# Nanobody substitutions against a LIM zinc-binding protein

The target was a LIM zinc-binding domain-containing protein from Heteroderinae.

Target sequence: MSMNFGSGGTSPNAKCEICEAEVKPSEKLVVEKHTMHSKCFKCAFCDVKLSVGACAMEPYLLPRYGPLFFCTDHMLTPPAQKKEQIIKKGYKEKGKKRA

Starting nanobody, numbered sequentially along the chain: QVQLVESGGALVQPGGSLRLSCAASGFTSKNIIVRWYRQAPGKEREWVAGMLISKDLTSYEDSVKGRFTISRDDARNTVYLQMNSLKPEDTAVYYCNVDTYDEYWGQGTQVTVSS

Folding the sequences together gives this model.
Amino acid sequence: MSMNFGSGGTSPNAKCEICEAEVKPSEKLVVEKHTMHSKCFKCAFCDVKLSVGACAMEPYLLPRYGPLFFCTDHMLTPPAQKKEQIIKKGYKEKGKKRA
Amino acid sequence: QVQLVESGGALVQPGGSLRLSCAASGFTSKNIIVRWYRQAPGKEREWVAGMLISKDLTSYEDSVKGRFTISRDDARNTVYLQMNSLKPEDTAVYYCNVDTYDEYWGQGTQVTVSS
């Protein structure tokens, strides 16, 4: 899929799929083809730092909120409760704008 | 790349039982989590049940607890959803999901509970 990223400046770096800010190469982490800051790889429910193999993304949330990961304490939490918590924490829906 | 195939959906009378299967071409004991979702006409997709593989723990949506049981067969790389005491409200297309794959949803399997 080809997308135009002409967002009002020259930014050769990717965007973090968690916080939507620029990711410098030294900060970059790719988890399951999703690019993010290594510091953004934390449980969306409780903010504990995550490790690959001990977390899971919530597919129910992916279309609206992006690839949010949850620790082993929270990965079996019902998705409605995950959604309530991330909204309470200030996560916002990711737009599908310009579709 | 994991491919998911749901099966076992059928038309059944209220009070009946069905067992759904989810076969994943990449499923192993190293997978982290398996989930079942369902979507009824005109409604949002909803979570039904999940299993945390490493700890053999399960969790169920309140309306199915006590009636539905998630299990696995490692020899066949398959996860099951046993559905008992079915109600018309359980009518939906059922989907399985393994680990954290993107927006991928298979075709699902239709369960219809009607007299």
């Amino acid at each position: 899929m080809s997308m135009n990223f002409g967002s009002g400046g020259t930014s050769p770096n990717a965007k973090c799929e968690i916080c939507e800010a620029e990711v410098k190469p030294s900060e970059k982490l790719v988890v399951e083809k999703h690019t993010m800051h290594s510091k953004c790889f934390k449980c969306a429910f409780c903010d504990v730092k995550l490790s690959v193999g001990a977390c899971a993304m919530e597919p129910y949330l992916l279309p609206r909120y992006g690839p949010l990961f949850f620790c082993t304490d929270h990965m079996l939490t019902p998705p409605a409760q995950k959604k309530e918590q991330i909204i309470k924490k200030g996560y916002k829906e990711k737009g599908k704008k310009r579709a | 790349q994991v491919q998911l195939v749901e099966s076992g959906g059928a038309l059944v009378q209220p009070g009946g039982s069905l067992r759904l299967s989810c076969a994943a071409s990449g499923f192993t004991s190293k997978n982290i989590i398996v989930r079942w979702y369902r979507q009824a006409p005109g409604k949002e997709r909803e979570w039904v049940a999940g299993m945390l593989i490493s700890k053999d723990l399960t969790s169920y949506e309140d309306s199915v607890k006590g009636r539905f049981t998630i299990s696995r067969d490692d020899a066949r790389n398959t996860v099951y959803l046993q559905m008992n005491s079915l109600k018309p409200e359980d009518t939906a297309v059922y989907y399985c999901n393994v680990d954290t794959y993107d927006e991928y949803w298979g075709q699902g399997t239709q369960v219809t509970v009607s007299s």

All structures and binding effects here were computed, not measured in experiments.

1. Once I33L, T100S and E103D were in the sequence, predicted affinity was higher, and this design became the running best. In CDR3, S100 traded threonine's packing on target M57 for a hydrogen bond between their backbones, while binder Y101 gained contacts with target V31 and G53. Binder positions 33 and 103 kept their partners. The smaller serine may have let the loop settle, though it was not tested alone.

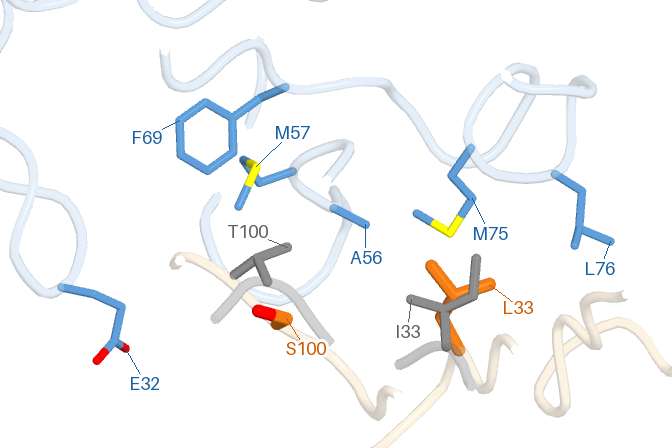
I33L and T100S near target M57, M75 and L76, with old side chains gray, new ones orange and target residues blue. Throughout, dashed lines are the polar contacts of just the one model drawn; only those that persist from model to model count as bonds in the text.

2. R35V, S100I and D102L were evaluated together and predicted to bind far more weakly than the running best. Binder R35 had formed a salt bridge with target E58, hydrogen-bonded to the M57 backbone and lain against P59. Valine, short and uncharged, did none of this. Binder I100 also lost the backbone bond to target M57.

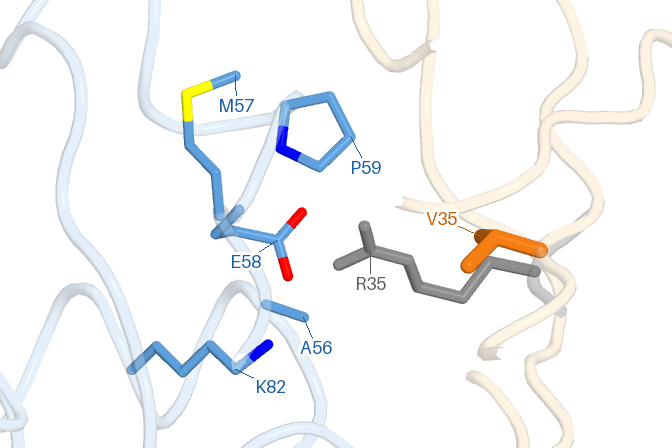
R35V beside target M57, E58 and P59.

3. As for L33I, S100D and D102E, modelled binding suffered badly. Binder I33 still met target M75 and L76, but D100 gave up the backbone bond and brought its carboxylate near target E32, where repulsion was plausible. Binder Y101 came away from target V31 and E32.

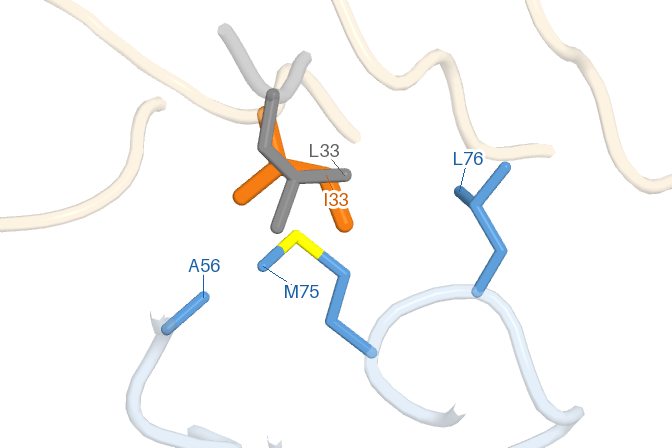
L33I with target A56, M75 and L76.

4. Where K30N, L52I, S54G and L57K were made, predicted affinity climbed, and all four were carried into the new running best. In CDR1, N30 rested against target V52 and G53, whereas lysine had found no steady partner. In CDR2, I52 added target M75 to the existing L76 contact. Binder G54 and K57 made little or no contact, so closer packing at 30 and 52 seemed the likelier explanation, although neither was isolated.

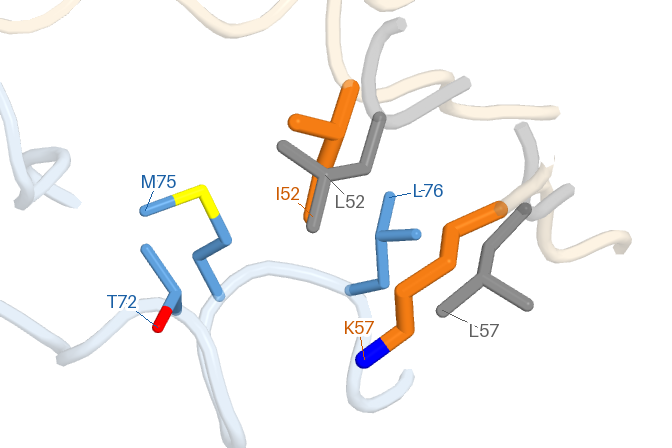
L52I and L57K near target T72, M75 and L76.

5. With L33E, R35E and D103Q in place, expected affinity was far lower. The binder could not be placed reliably, so its new contacts were unknown. Carboxylates probably suited neither site: binder L33 had faced the nonpolar target residues A56, M75 and L76, and R35 had paired with the target's acidic E58.

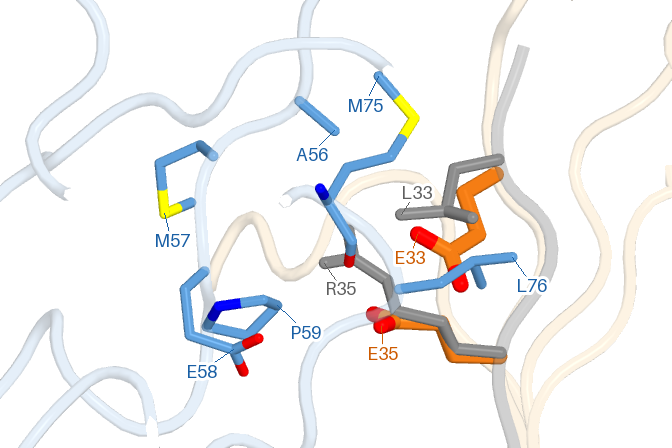
R35E and L33E laid onto the earlier design's pose, near target E58, M75 and L76.

6. The design with L33V, G50S, Y101N and D102P was predicted to bind much more weakly than the running best. Binder Y101 had nestled among target V31, E32, C55 and F69, whereas the smaller asparagine only grazed K33. Proline at binder position 102 reached target M57 but surrendered the salt bridge with K33.

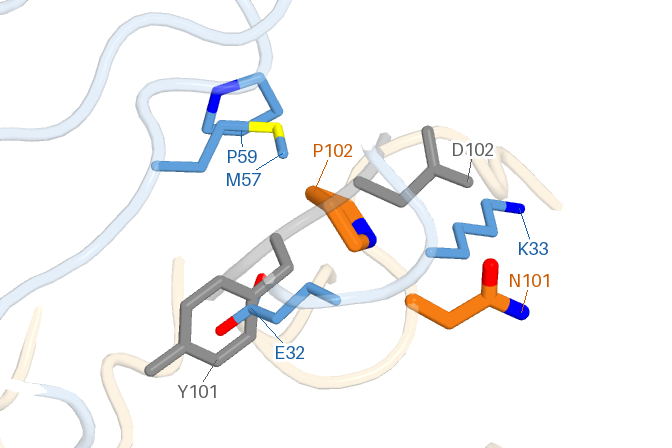
Y101N and D102P near target E32, K33 and M57, with the old binder laid onto the new pose.

7. In the case of I32L, T58I and D103G, computed binding deteriorated sharply. Binder I32 had fitted against target G53, A54 and M75, yet leucine held no lasting contact, suggesting that shape mattered beyond hydrophobicity. Binder G103 merely brushed target P59 and L62, where aspartate had packed.

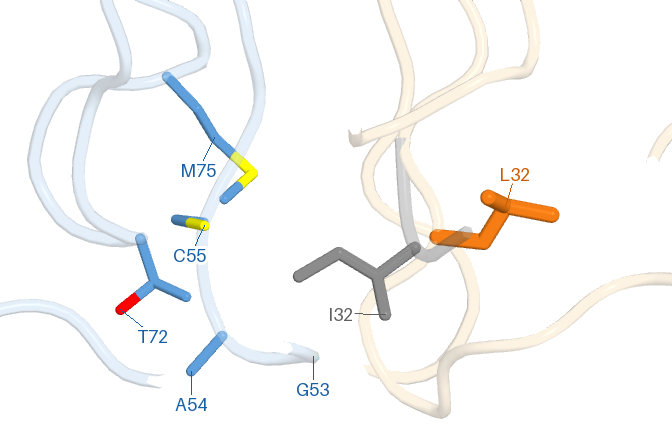
I32L beside target G53, A54 and M75.

8. Where R35I, I52L and D103E were introduced, predicted affinity fell steeply. The binder shifted, and its I35 lay against target P79, without arginine's polar bonds to M57 and E58. Binder L52 exchanged target L76 for T72, and E103 only skimmed target Y60. Losing the arginine may have loosened the binder's orientation.

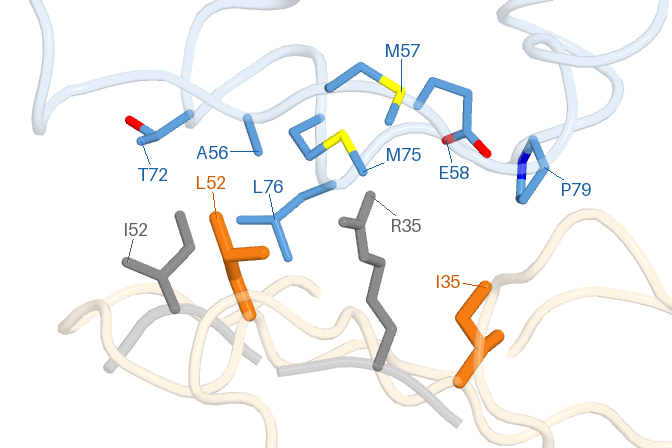
I52L and R35I among target E58, T72, M75, L76 and P79.

9. Once L33I, T58I and Y101S were present, modelled affinity was much lower. Binder positions 33 and 58 kept their partners, but S101 lost the tyrosine's packing and hydrogen bonds. Neighbouring S100 also lost its backbone bond to target M57, as though the ring had helped seat the loop.

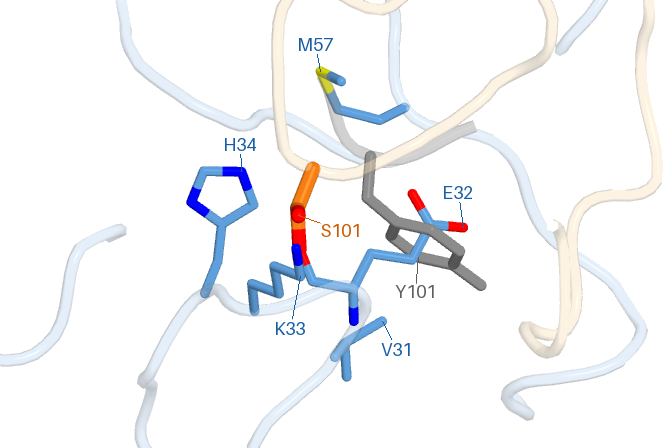
Y101S near target V31, E32, H34 and M57, with the old binder laid onto the new pose.

10. On evaluation, R35E, Y101H, D102Y and D103M gave far weaker predicted binding than the running best. Binder E35 faced a like charge in target E58, and H101 retained only target E32 of the tyrosine's partners. Binder Y102 found target M57 and L62 at the cost of the K33 salt bridge.

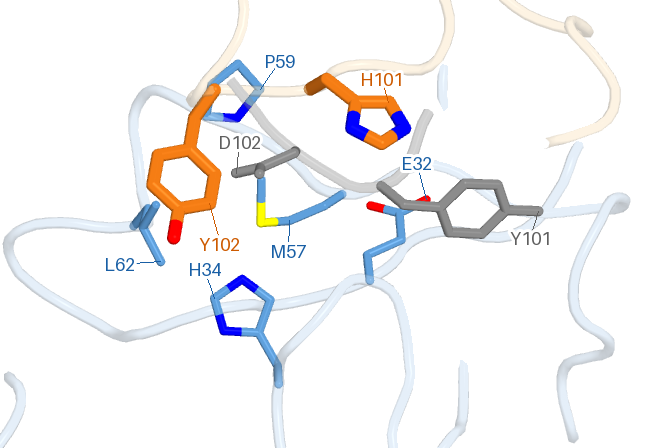
Y101H and D102Y near target E32, M57 and L62, with the old binder laid onto the new pose.

11. As for I32L, I52L and D102E, predicted binding suffered. Binder L52 kept target M75 and L76, while E102 swapped the salt bridge to target K33 for a hydrogen bond to H34. The loss may have lain in CDR1, where L32 and N30 disengaged and L33 left target A56.

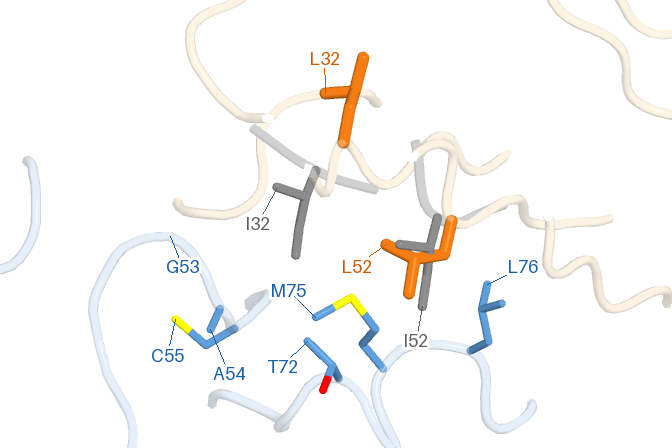
I32L and I52L with target G53, A54, M75 and L76.

12. Where I32V, L33D, Y101W and D103A were combined, expected affinity dropped a long way. No trustworthy arrangement of the complex emerged, so contacts could not explain the result. An acid at the binder's hydrophobic position 33 was one suspect, and tryptophan's bulk another.

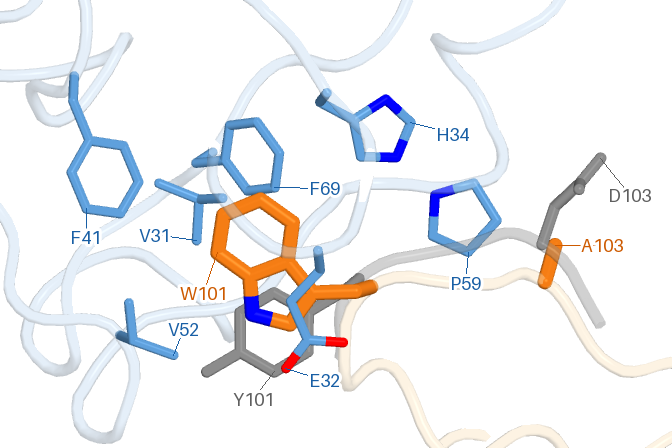
Y101W and D103A with target V31, H34, P59 and F69.

13. With I32L, L33I and D103E in the sequence, computed affinity was far lower. Each substitution was conservative, but each shed packing: L32 retained only target A54, I33 lost target A56, and E103 lost target P59. Binder N30 also let go, so several small misfits may have added up.

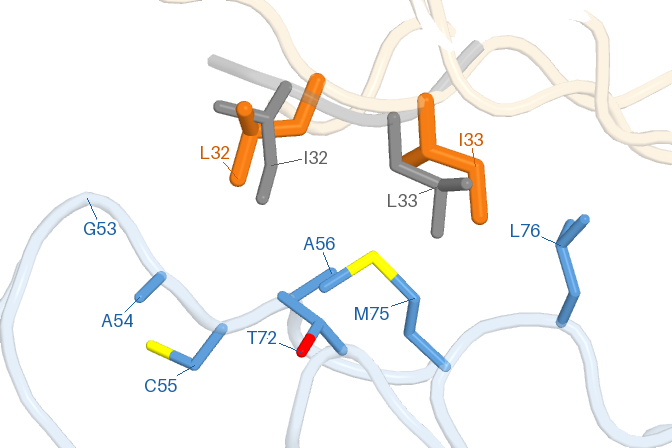
I32L and L33I beside target A54, A56, M75 and L76.

14. The design carrying N30V, K57I, T58V and S59A was predicted to bind far more weakly than the running best. Binder V30 lost asparagine's contacts with target V52 and G53. Binder A59 still touched target L76 but, lacking a hydroxyl, no longer hydrogen-bonded to its backbone. The more hydrophobic side chains found no new partners.

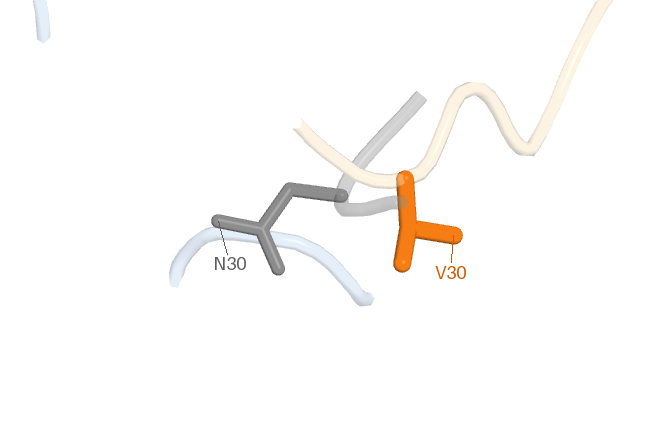
N30V, with the old binder laid onto the new pose and no target residue close enough to draw.

15. In the case of T58S, S100H and Y101F, modelled binding suffered heavily. Binder F101 preserved the ring's packing and the backbone bond to target H34 but lost the hydrogen bond to the G53 backbone, consistent with its missing hydroxyl. Binder H100 lost the backbone bond to target M57. Either loss could have mattered.

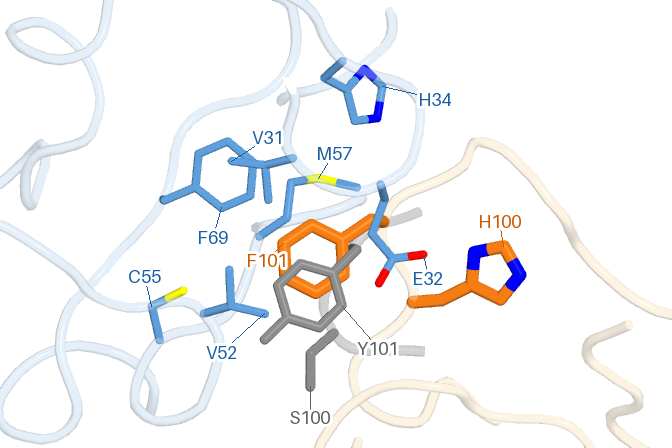
Y101F and S100H among target V31, H34, C55, M57 and F69.

16. Where N30K, L33I, S100D and D103E were made, predicted affinity slid far below that of the running best. Binder I33 kept leucine's partners, but K30 and D100 had no stable contacts and E103 lost target L62. The binder's unchanged I32 also left target G53, A54 and M75, suggesting a disturbance beyond the substituted sites.

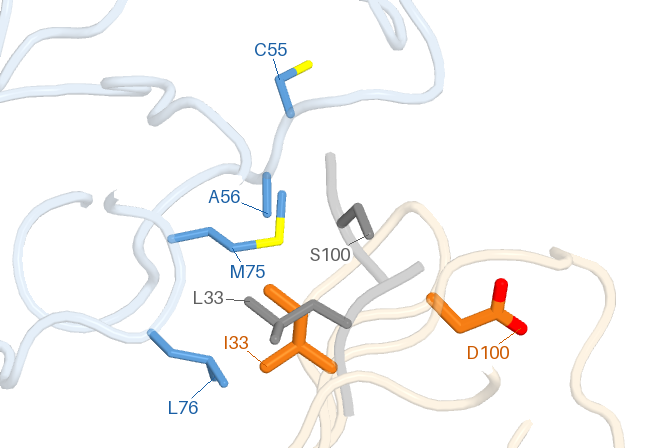
L33I and S100D near target C55, A56, M75 and L76.

Design 4 was the best overall, carrying K30N, I33L, L52I, S54G, L57K, T100S and E103D. It was predicted to bind far better than the starting nanobody, with moderate confidence in the modelled interface.

Final sequence: QVQLVESGGALVQPGGSLRLSCAASGFTSNNILVRWYRQAPGKEREWVAGMIIGKDKTSYEDSVKGRFTISRDDARNTVYLQMNSLKPEDTAVYYCNVDSYDDYWGQGTQVTVSS

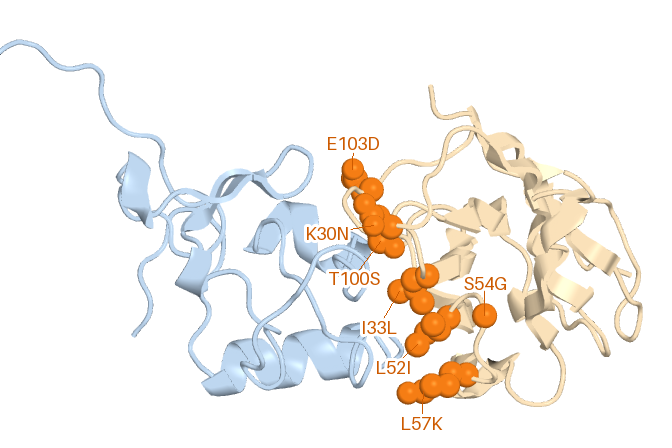
The whole final complex, with the target pale blue, the binder pale orange and side chains that differ from the start as orange spheres.

The predictions favored a binder with closely fitted aliphatic side chains, I32, L33 and I52, around target M75 and L76, flanked by small polar residues at binder positions 30 and 59. They favored arginine at 35, reaching target E58 and the M57 backbone. In CDR3 they preferred a small serine at 100, bonded backbone to backbone with target M57, and tyrosine at 101 for both ring packing and hydrogen bonding. Aspartates at 102 and 103 met target K33 and the P59/L62 patch, respectively. Framework Y37, W47 and W105 also contacted the target but were never varied.

The predictions disfavored designs with acids at binder positions 33, 35 or 100, bulkier residues at 100, leucine at 32, or any tested replacement of R35 or Y101. Because substitutions always came in groups, each of these preferences remained an inference.